# Designing a minibinder for a Burkholderiaceae phage protein

The target is a phage protein from Burkholderiaceae, possibly a single domain of it: MSLTSLQAEHVAKVYPECRAEMTGYLKGSAQVVIYRQDECGDDVPPYAIRVEGTDFWIDCCATPEDARKRAEMLGLMVLKVQG

The starting minibinder: NLSRAKKKLSLMQMFRIRLKRAGVRPSDRQLARLTRILERKAGSIDALYRMVRERKLASARVEGNVLVFYDENGNVVFTVPKEEIFQ

Modelled complex:
Amino acid sequence: MSLTSLQAEHVAKVYPECRAEMTGYLKGSAQVVIYRQDECGDDVPPYAIRVEGTDFWIDCCATPEDARKRAEMLGLMVLKVQG
Amino acid sequence: NLSRAKKKLSLMQMFRIRLKRAGVRPSDRQLARLTRILERKAGSIDALYRMVRERKLASARVEGNVLVFYDENGNVVFTVPKEEIFQ
């Protein structure tokens, strides 16, 4: 199964060390949790998309709604929104 | 060209991976703190991002109470006391 254009663009933006794991989660339509993290400073959007059962970040967004849309655009399944 | 936020998120994720390989599982807060410390040592987020891409900051180890960061040749580049990030 190959990545969609949006998924491929997302993978291209991460460090090479992260690309294999990111690709696997996107191709596998991983289940994710959206949670508020505001401990990373003002320059990181507060709503993180994390793969369920791991500490792996897919992306961060400004609002929980944006995070849900981003996760869905990337083919991921949002299990819940915390915080 | 990546925004500052995307560079920071990518660096934090990469540092999490490297610290886990060194036997340490940092929280989001601890990763952000580490990244700020390394950003200051490198001079800017762009400089830190470039150092990592160019393998001038290539690995990390835990050596007692200190995190030690190495280039690809095994030379020490930065050290960070664990108390600065794990409190």
């Amino acid at each position: 199964m190959s990545l969609t254009s949006l998924q491929a663009e997302h993978v291209a933006k991460v460090y090479p060390e992260c690309r294999a794991e990111m690709t696997g989660y996107l191709k596998g339509s991983a289940q994710v949790v959206i949670y508020r993290q505001d401990e990373c400073g003002d320059d990181v959007p507060p709503y993180a998309i994390r793969v369920e059962g791991t500490d792996f970040w897919i992306d961060c967004c400004a609002t929980p709604e944006d995070a849900r849309k981003r996760a869905e655009m990337l083919g991921l399944m949002v299990l819940k929104v915390q915080g | 060209n990546l925004s500052r936020a995307k560079k920071k998120l990518s660096l934090m994720q990469m540092f999490r991976i490297r610290l886990k390989r060194a036997g340490v599982r940092p929280s989001d807060r601890q990763l952000a703190r580490l990244t700020r410390i390394l950003e200051r040592k490198a001079g800017s987020i762009d400089a830190l991002y470039r150092m990592v891409r160019e393998r001038k900051l290539a690995s990390a180890r835990v050596e007692g109470n200190v995190l030690v960061f190495y280039d690809e040749n095994g030379n020490v580049v930065f050290t960070v006391p664990k108390e600065e990030i794990f409190q």

Every structure and outcome here comes from computer prediction, with nothing measured at the bench.

## The target's acidic side chains

With Arg18→Tyr, Lys20→Arg and Asp28→His in the binder, the predicted interface is less stable than that of the starting design, which remains the running best. In the binder's first helix, Tyr18 gives up a salt bridge to target Glu17, while Arg20 keeps one to target Asp55. His28, in the second helix, preserves contacts with target Tyr35 and Trp57. The lost charge pair is the likeliest cost, even though binder Arg55 now reaches that glutamate.

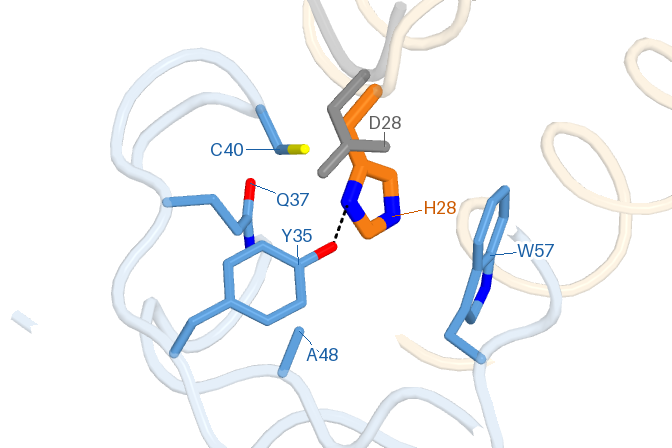
Asp28→His near target Tyr35, Cys40 and Trp57, with the old side chain gray, the new one orange and target residues blue. Only one of the repeated predictions is pictured each time, with dashes for its possible hydrogen bonds; the discussion ignores those that don't recur across predictions.

If Lys8→Val and Asn65→Asp are made, the binder is expected to bind about equally well, and the running best stands. Val8, in the first helix, still rests against target Asp43 and Val44, but loses lysine's salt bridge to Asp43 and hydrogen bond to the target's Cys40 backbone. Binder Arg36 pairs with Asp43 instead, which may compensate. Loop position 65 makes no lasting contact either way.

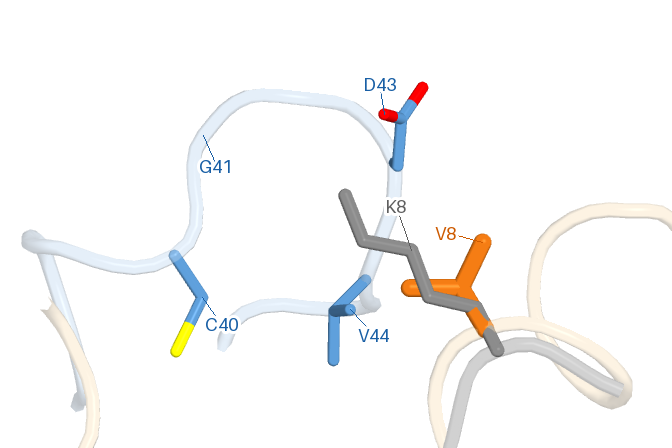
Lys8→Val beside target Cys40, Asp43 and Val44.

For the Arg16→His, Arg18→Val mutant, predicted affinity declines. Binder Arg16 lies against target Trp57 and hydrogen-bonds to the backbone of target Asp55; the shorter histidine still bonds to Asp55 but leaves the tryptophan. Val18 cannot pair with target Glu17. Removing two positive charges probably suits this acidic surface poorly.

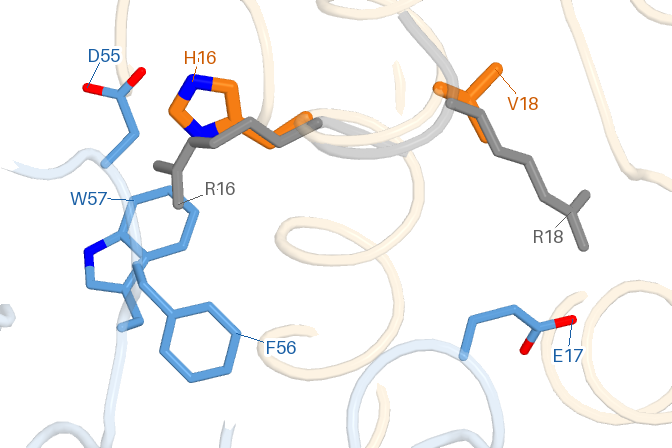
Arg16→His and Arg18→Val with target Glu17, Asp55 and Trp57.

Modelling Ala5→Val, Arg29→Glu and Leu31→Phe suggests much poorer binding. The mutant cannot be placed reliably on the target, so only the old contacts offer clues. Binder Ala5 grazes target Asp43 and Pro45, binder Leu31 has no consistent partner, and binder Arg29 forms a salt bridge with target Glu39. Reversing that charge could turn attraction into repulsion, though either bulkier replacement might also interfere.

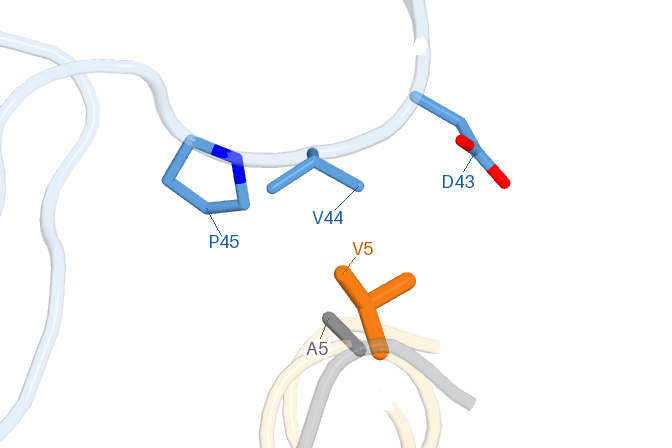
Ala5→Val near target Asp43, Val44 and Pro45.

## The surface around target Tyr15 and Trp57

If Lys8→Arg and Ser10→Phe are tested, the mutant should come out far ahead of the running best, and it takes over that role. Arg8 retains the salt bridge to target Asp43 while dropping the hydrogen bond to target Cys40. In the first helix, Ser10 touches only target Tyr15, whereas Phe10 covers target Val14 as well. Burying more of this nonpolar loop plausibly drives the gain, but neither replacement is tried alone.

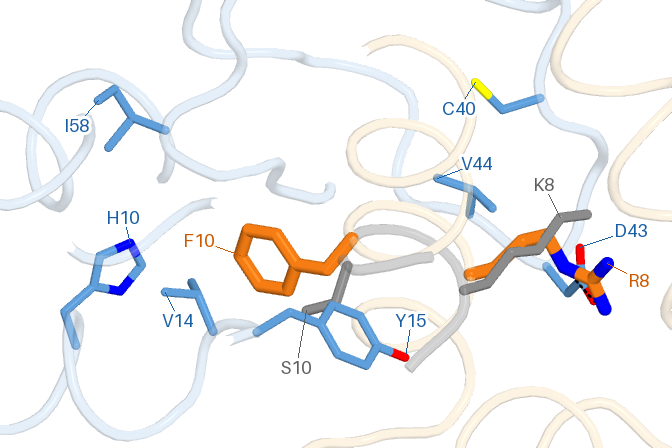
Ser10→Phe and Lys8→Arg with target Val14, Tyr15, Asp43 and Val44.

The modelled interface after Met14→Gln, Asp28→Glu and Arg29→Leu is far less stable, with no dependable binding arrangement. In the running best, binder Met14 lies against target Tyr15 and Glu17, binder Asp28 meets target Tyr35 and Trp57, and binder Arg29 leans on target Glu39. Making position 14 polar, lengthening the acid at 28 or removing the charge at 29 could each be responsible.

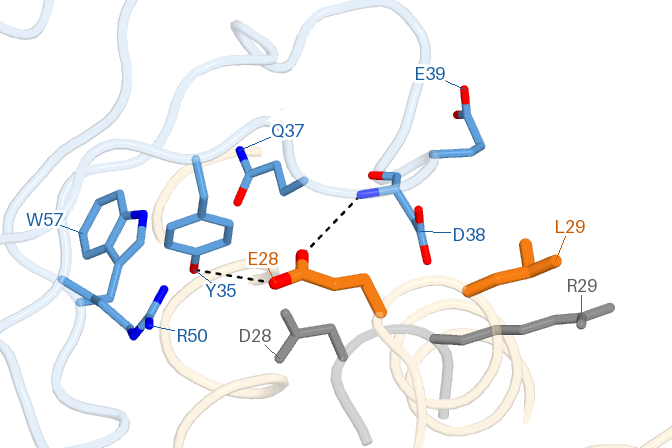
Asp28→Glu and Arg29→Leu near target Tyr35, Glu39 and Trp57.

With Ala5→Lys, Leu9→Phe and Asp28→Asn, the binder is predicted to bind better, and this becomes the running best. Phe9, in the first helix, keeps leucine's contacts with target Trp57, Asp59 and Cys60 and adds target Val44 and Ala48, apparently filling the site more completely. Lys5 extends along the target's acidic loop, hydrogen-bonding to the Asp42 backbone. Asn28 loses the bond to target Tyr35 but settles against target Glu39, where a neutral amide may be more comfortable than an acid. Any of the three could contribute.

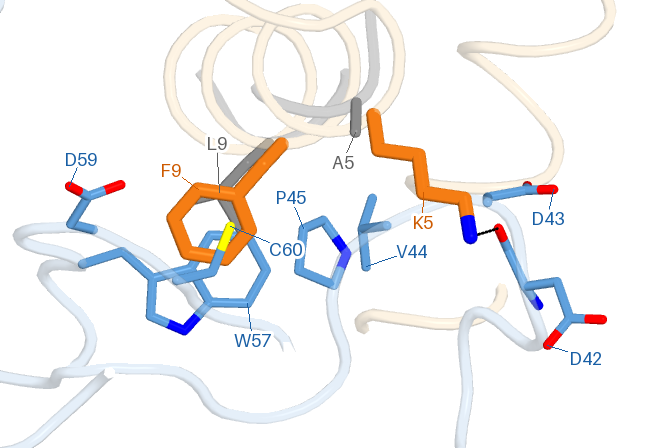
Leu9→Phe and Ala5→Lys with target Asp42, Val44, Pro45, Trp57 and Cys60.

For Met12→Ile, Ile17→Met and Lys20→Arg, all in the first helix, computed affinity improves, and all three are carried forward into the running best. Ile12 touches target Cys40 and Trp57 just as methionine does, position 17 shifts from brushing target Cys18 to brushing target Tyr15, and Arg20 maintains the salt bridge to target Asp55. Binder Tyr49 gains a hydrogen bond to the Tyr15 backbone, but other contacts disappear, leaving no clear explanation.

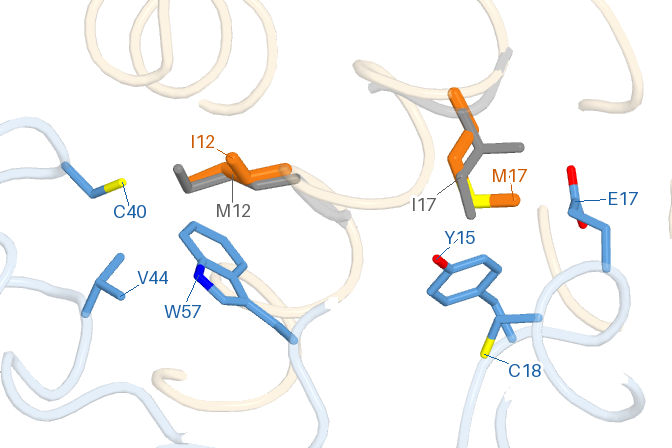
Met12→Ile and Ile17→Met near target Tyr15, Cys18, Cys40 and Trp57.

## Along the binder's first helix

Modelling Asn1→Arg and Arg18→Met suggests poorer binding. The binder's first residue goes from skimming target Lys13 to making no steady contact. Met18 is long and flexible like arginine, but uncharged, and the salt bridge to target Glu17 vanishes. With so little else changing, this points to the value of that charge pair.

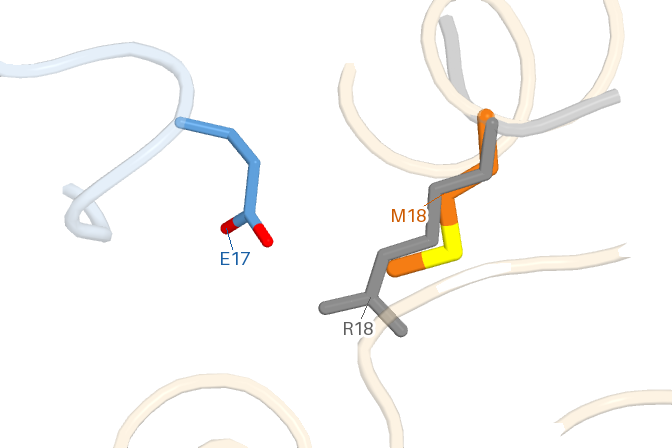
Arg18→Met opposite target Glu17.

If Lys6→Gly and Arg16→Lys are tested, they should fall far behind the running best. Binder Lys6 forms a salt bridge with target Asp59 and touches target Cys60, both on a strand. Glycine loses these contacts and may also loosen the helix, which would apparently outweigh any relief from removing a positive charge near target Arg70. Lys16 keeps the hydrogen bond to the target's Asp55 backbone, though it may still share the blame.

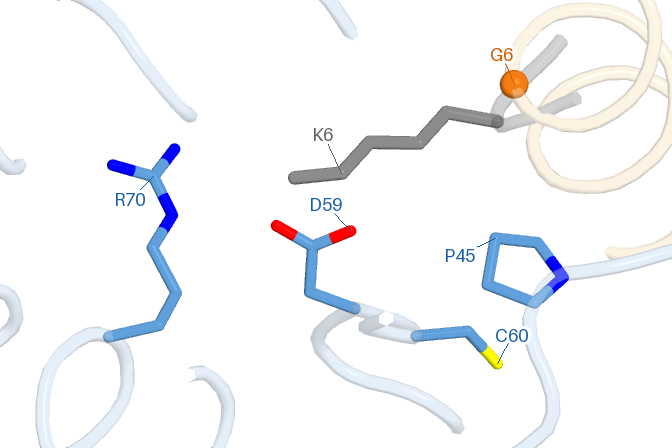
Lys6→Gly near target Asp59, Cys60 and Arg70.

After Phe9→Met, Arg18→Met and Ile85→Val, the predicted interface is less stable. Met9 retains most of the ring's partners but no longer reaches target Ala48, and Met18 again forfeits the salt bridge to target Glu17. Position 85, in a binder loop, stays out of the interface. Since Met18 already appears in a losing mutant, the cost of Met9 is uncertain.

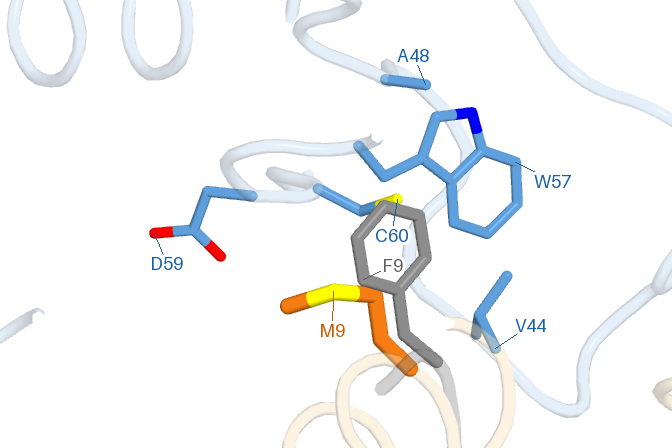
Phe9→Met among target Val44, Ala48, Trp57, Asp59 and Cys60.

If Arg16→Lys, Arg18→Tyr and Arg29→Ile are made, the binder is expected to bind much worse. Lys16 still bonds to the target's Asp55 backbone and Ile29 still touches target Glu39, but Tyr18 merely grazes target Glu17. Binder Tyr49 also loses its bond to the target's Tyr15 backbone. Two fewer positive charges facing acids may explain part of the drop.

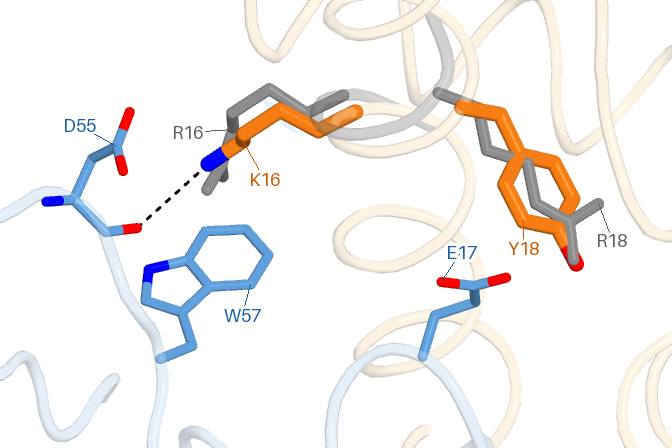
Arg16→Lys and Arg18→Tyr with target Glu17, Asp55 and Trp57.

For Phe9→Ile with Gln13→Lys, predicted affinity declines sharply, and no trustworthy pose emerges. Binder Gln13 normally hydrogen-bonds to target Tyr15 and the target's Trp57 backbone while lying against target Phe56. Its amide can both donate and accept hydrogen bonds, whereas lysine only donates and brings a charge into aromatic surroundings. Isoleucine may also underfill the space left by binder Phe9.

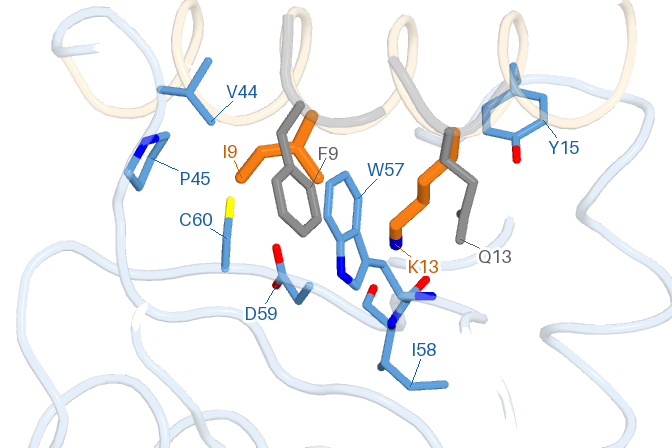
Phe9→Ile and Gln13→Lys, laid onto the earlier design's pose, near target Tyr15, Val44 and Trp57.

## The flanking helices and the central contacts

Modelling Lys6→Met, Arg20→Lys and Asn28→Met points to weaker binding. Met6 turns to target Pro45, abandoning the salt bridge with target Asp59, and Lys20 fails to hold target Asp55 in this mutant. Met28 adds contact with target Cys40, but that seems insufficient to offset two lost charge pairs and binder Phe9 slipping away from target Val44 and Ala48.

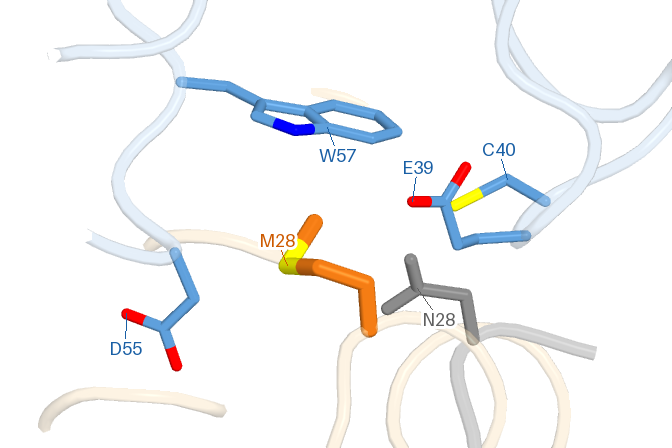
Asn28→Met beside target Glu39, Cys40 and Trp57.

Tested together, Phe10→Tyr, Ser27→Met and Arg36→Tyr should trail the running best. Tyr10 keeps its ring against target Val14, Tyr15 and Ile58 and adds hydrogen bonds to the Ile58 backbone and target Asp59. Loop position 27 has no regular partner, and position 36 only brushes the target's Asp43 loop before and after. The contacts do not explain the loss; perhaps the new bonds fail to repay the cost of stripping water from the hydroxyl.

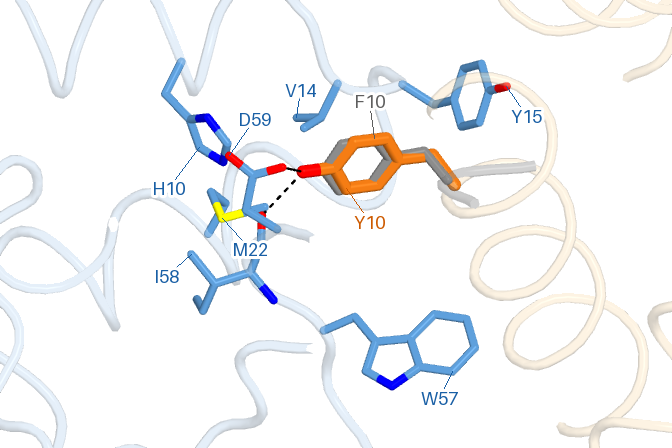
Phe10→Tyr with target Val14, Tyr15, Ile58 and Asp59.

The computed interface after Phe9→Ile, Arg29→Asp and Arg53→Gln is far less stable. Ile9 touches only target Pro45 and Trp57, leaving most of the ring's site vacant. Asp29 brings a negative charge toward target Glu39 and scarcely touches it. In the binder's third helix, Gln53 trades arginine's hydrogen bonds to the backbone of target Ala12, Lys13 and Val14 for a bond to target Arg19. All three changes look costly.

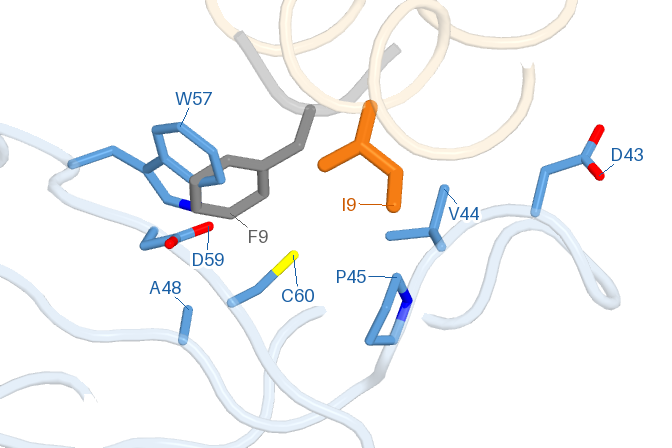
Phe9→Ile near target Val44, Pro45, Ala48 and Trp57.

With Arg18→Gln and Arg53→Lys, the binder is predicted to bind much worse. Gln18 replaces the salt bridge to target Glu17 with a neutral hydrogen bond. Lys53 keeps its charge but simply rests on target Tyr15, losing the bonds to the target's backbone. Arginine's broad guanidinium group can serve several carbonyls at once, so its shape probably matters here beyond its charge.

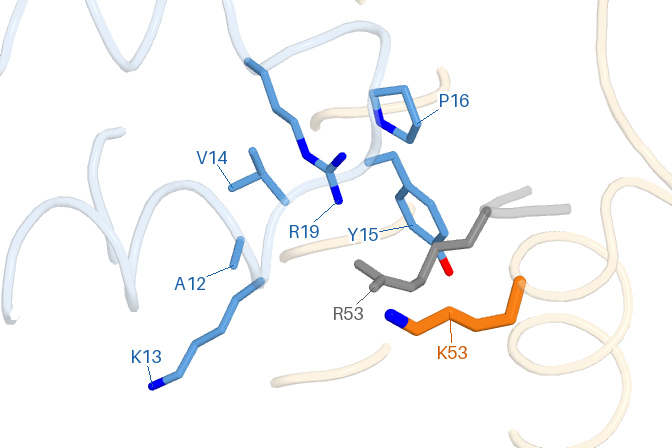
Arg53→Lys near target Ala12, Lys13, Val14, Tyr15 and Arg19.

For Phe9→Leu, Gln13→Arg and Arg16→Lys, predicted affinity falls steeply, and the mutant finds no reliable placement. The replacements put at risk the ring's packing around target Ala48, the amide's bonds to target Tyr15 and Trp57, and the bond to target Asp55. Leu9 and Lys16 each allow a bound pose in other designs, so suspicion falls mostly on the large, charged Arg13.

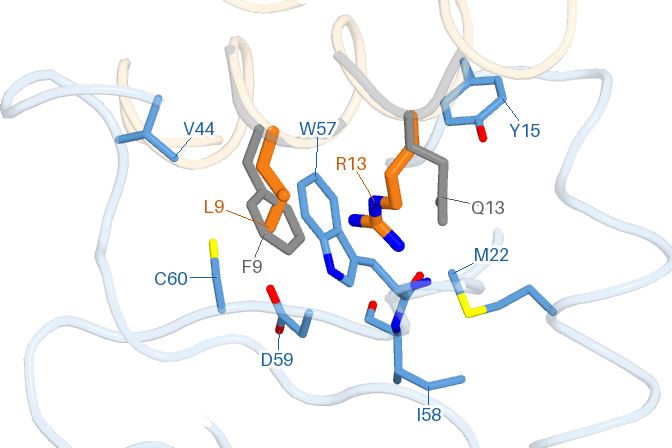
Phe9→Leu and Gln13→Arg, laid onto the earlier design's pose, near target Tyr15, Trp57 and Asp59.

## What the target asks of a binder

The best design overall carries Ala5→Lys, Lys8→Arg, Leu9→Phe, Ser10→Phe, Met12→Ile, Ile17→Met, Lys20→Arg and Asp28→Asn. It has a confidently modelled interface and is predicted to bind far better than the starting design.

Its sequence: NLSRKKKRFFLIQMFRMRLRRAGVRPSNRQLARLTRILERKAGSIDALYRMVRERKLASARVEGNVLVFYDENGNVVFTVPKEEIFQ

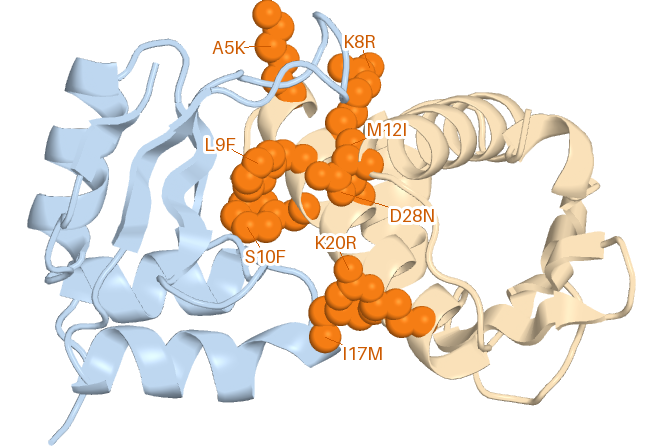
The whole final complex, with the target pale blue, the binder pale orange and side chains that differ from the start as orange spheres.

The predictions favor a first helix with a nonpolar center: binder Phe9 between target Val44, Ala48 and Trp57, binder Phe10 over target Val14 and Tyr15, and binder Ile12 against target Cys40. Beside them, binder Gln13 supplies a neutral amide for hydrogen bonding.

Around this center they favor positive side chains, with binder Lys6 facing target Asp59, Arg18 facing target Glu17, Arg16 and Arg20 facing target Asp55, and Arg29 facing target Glu39. Binder Arg53 holds the target's backbone from Ala12 to Val14, while position 8 appears more forgiving.

They disfavor removing those charges, placing acids at binder position 29, putting a positive charge at 13, shrinking the ring at 9, and substituting lysine for arginine at 16 or 53. Because every mutant combines replacements, each of these preferences remains an inference.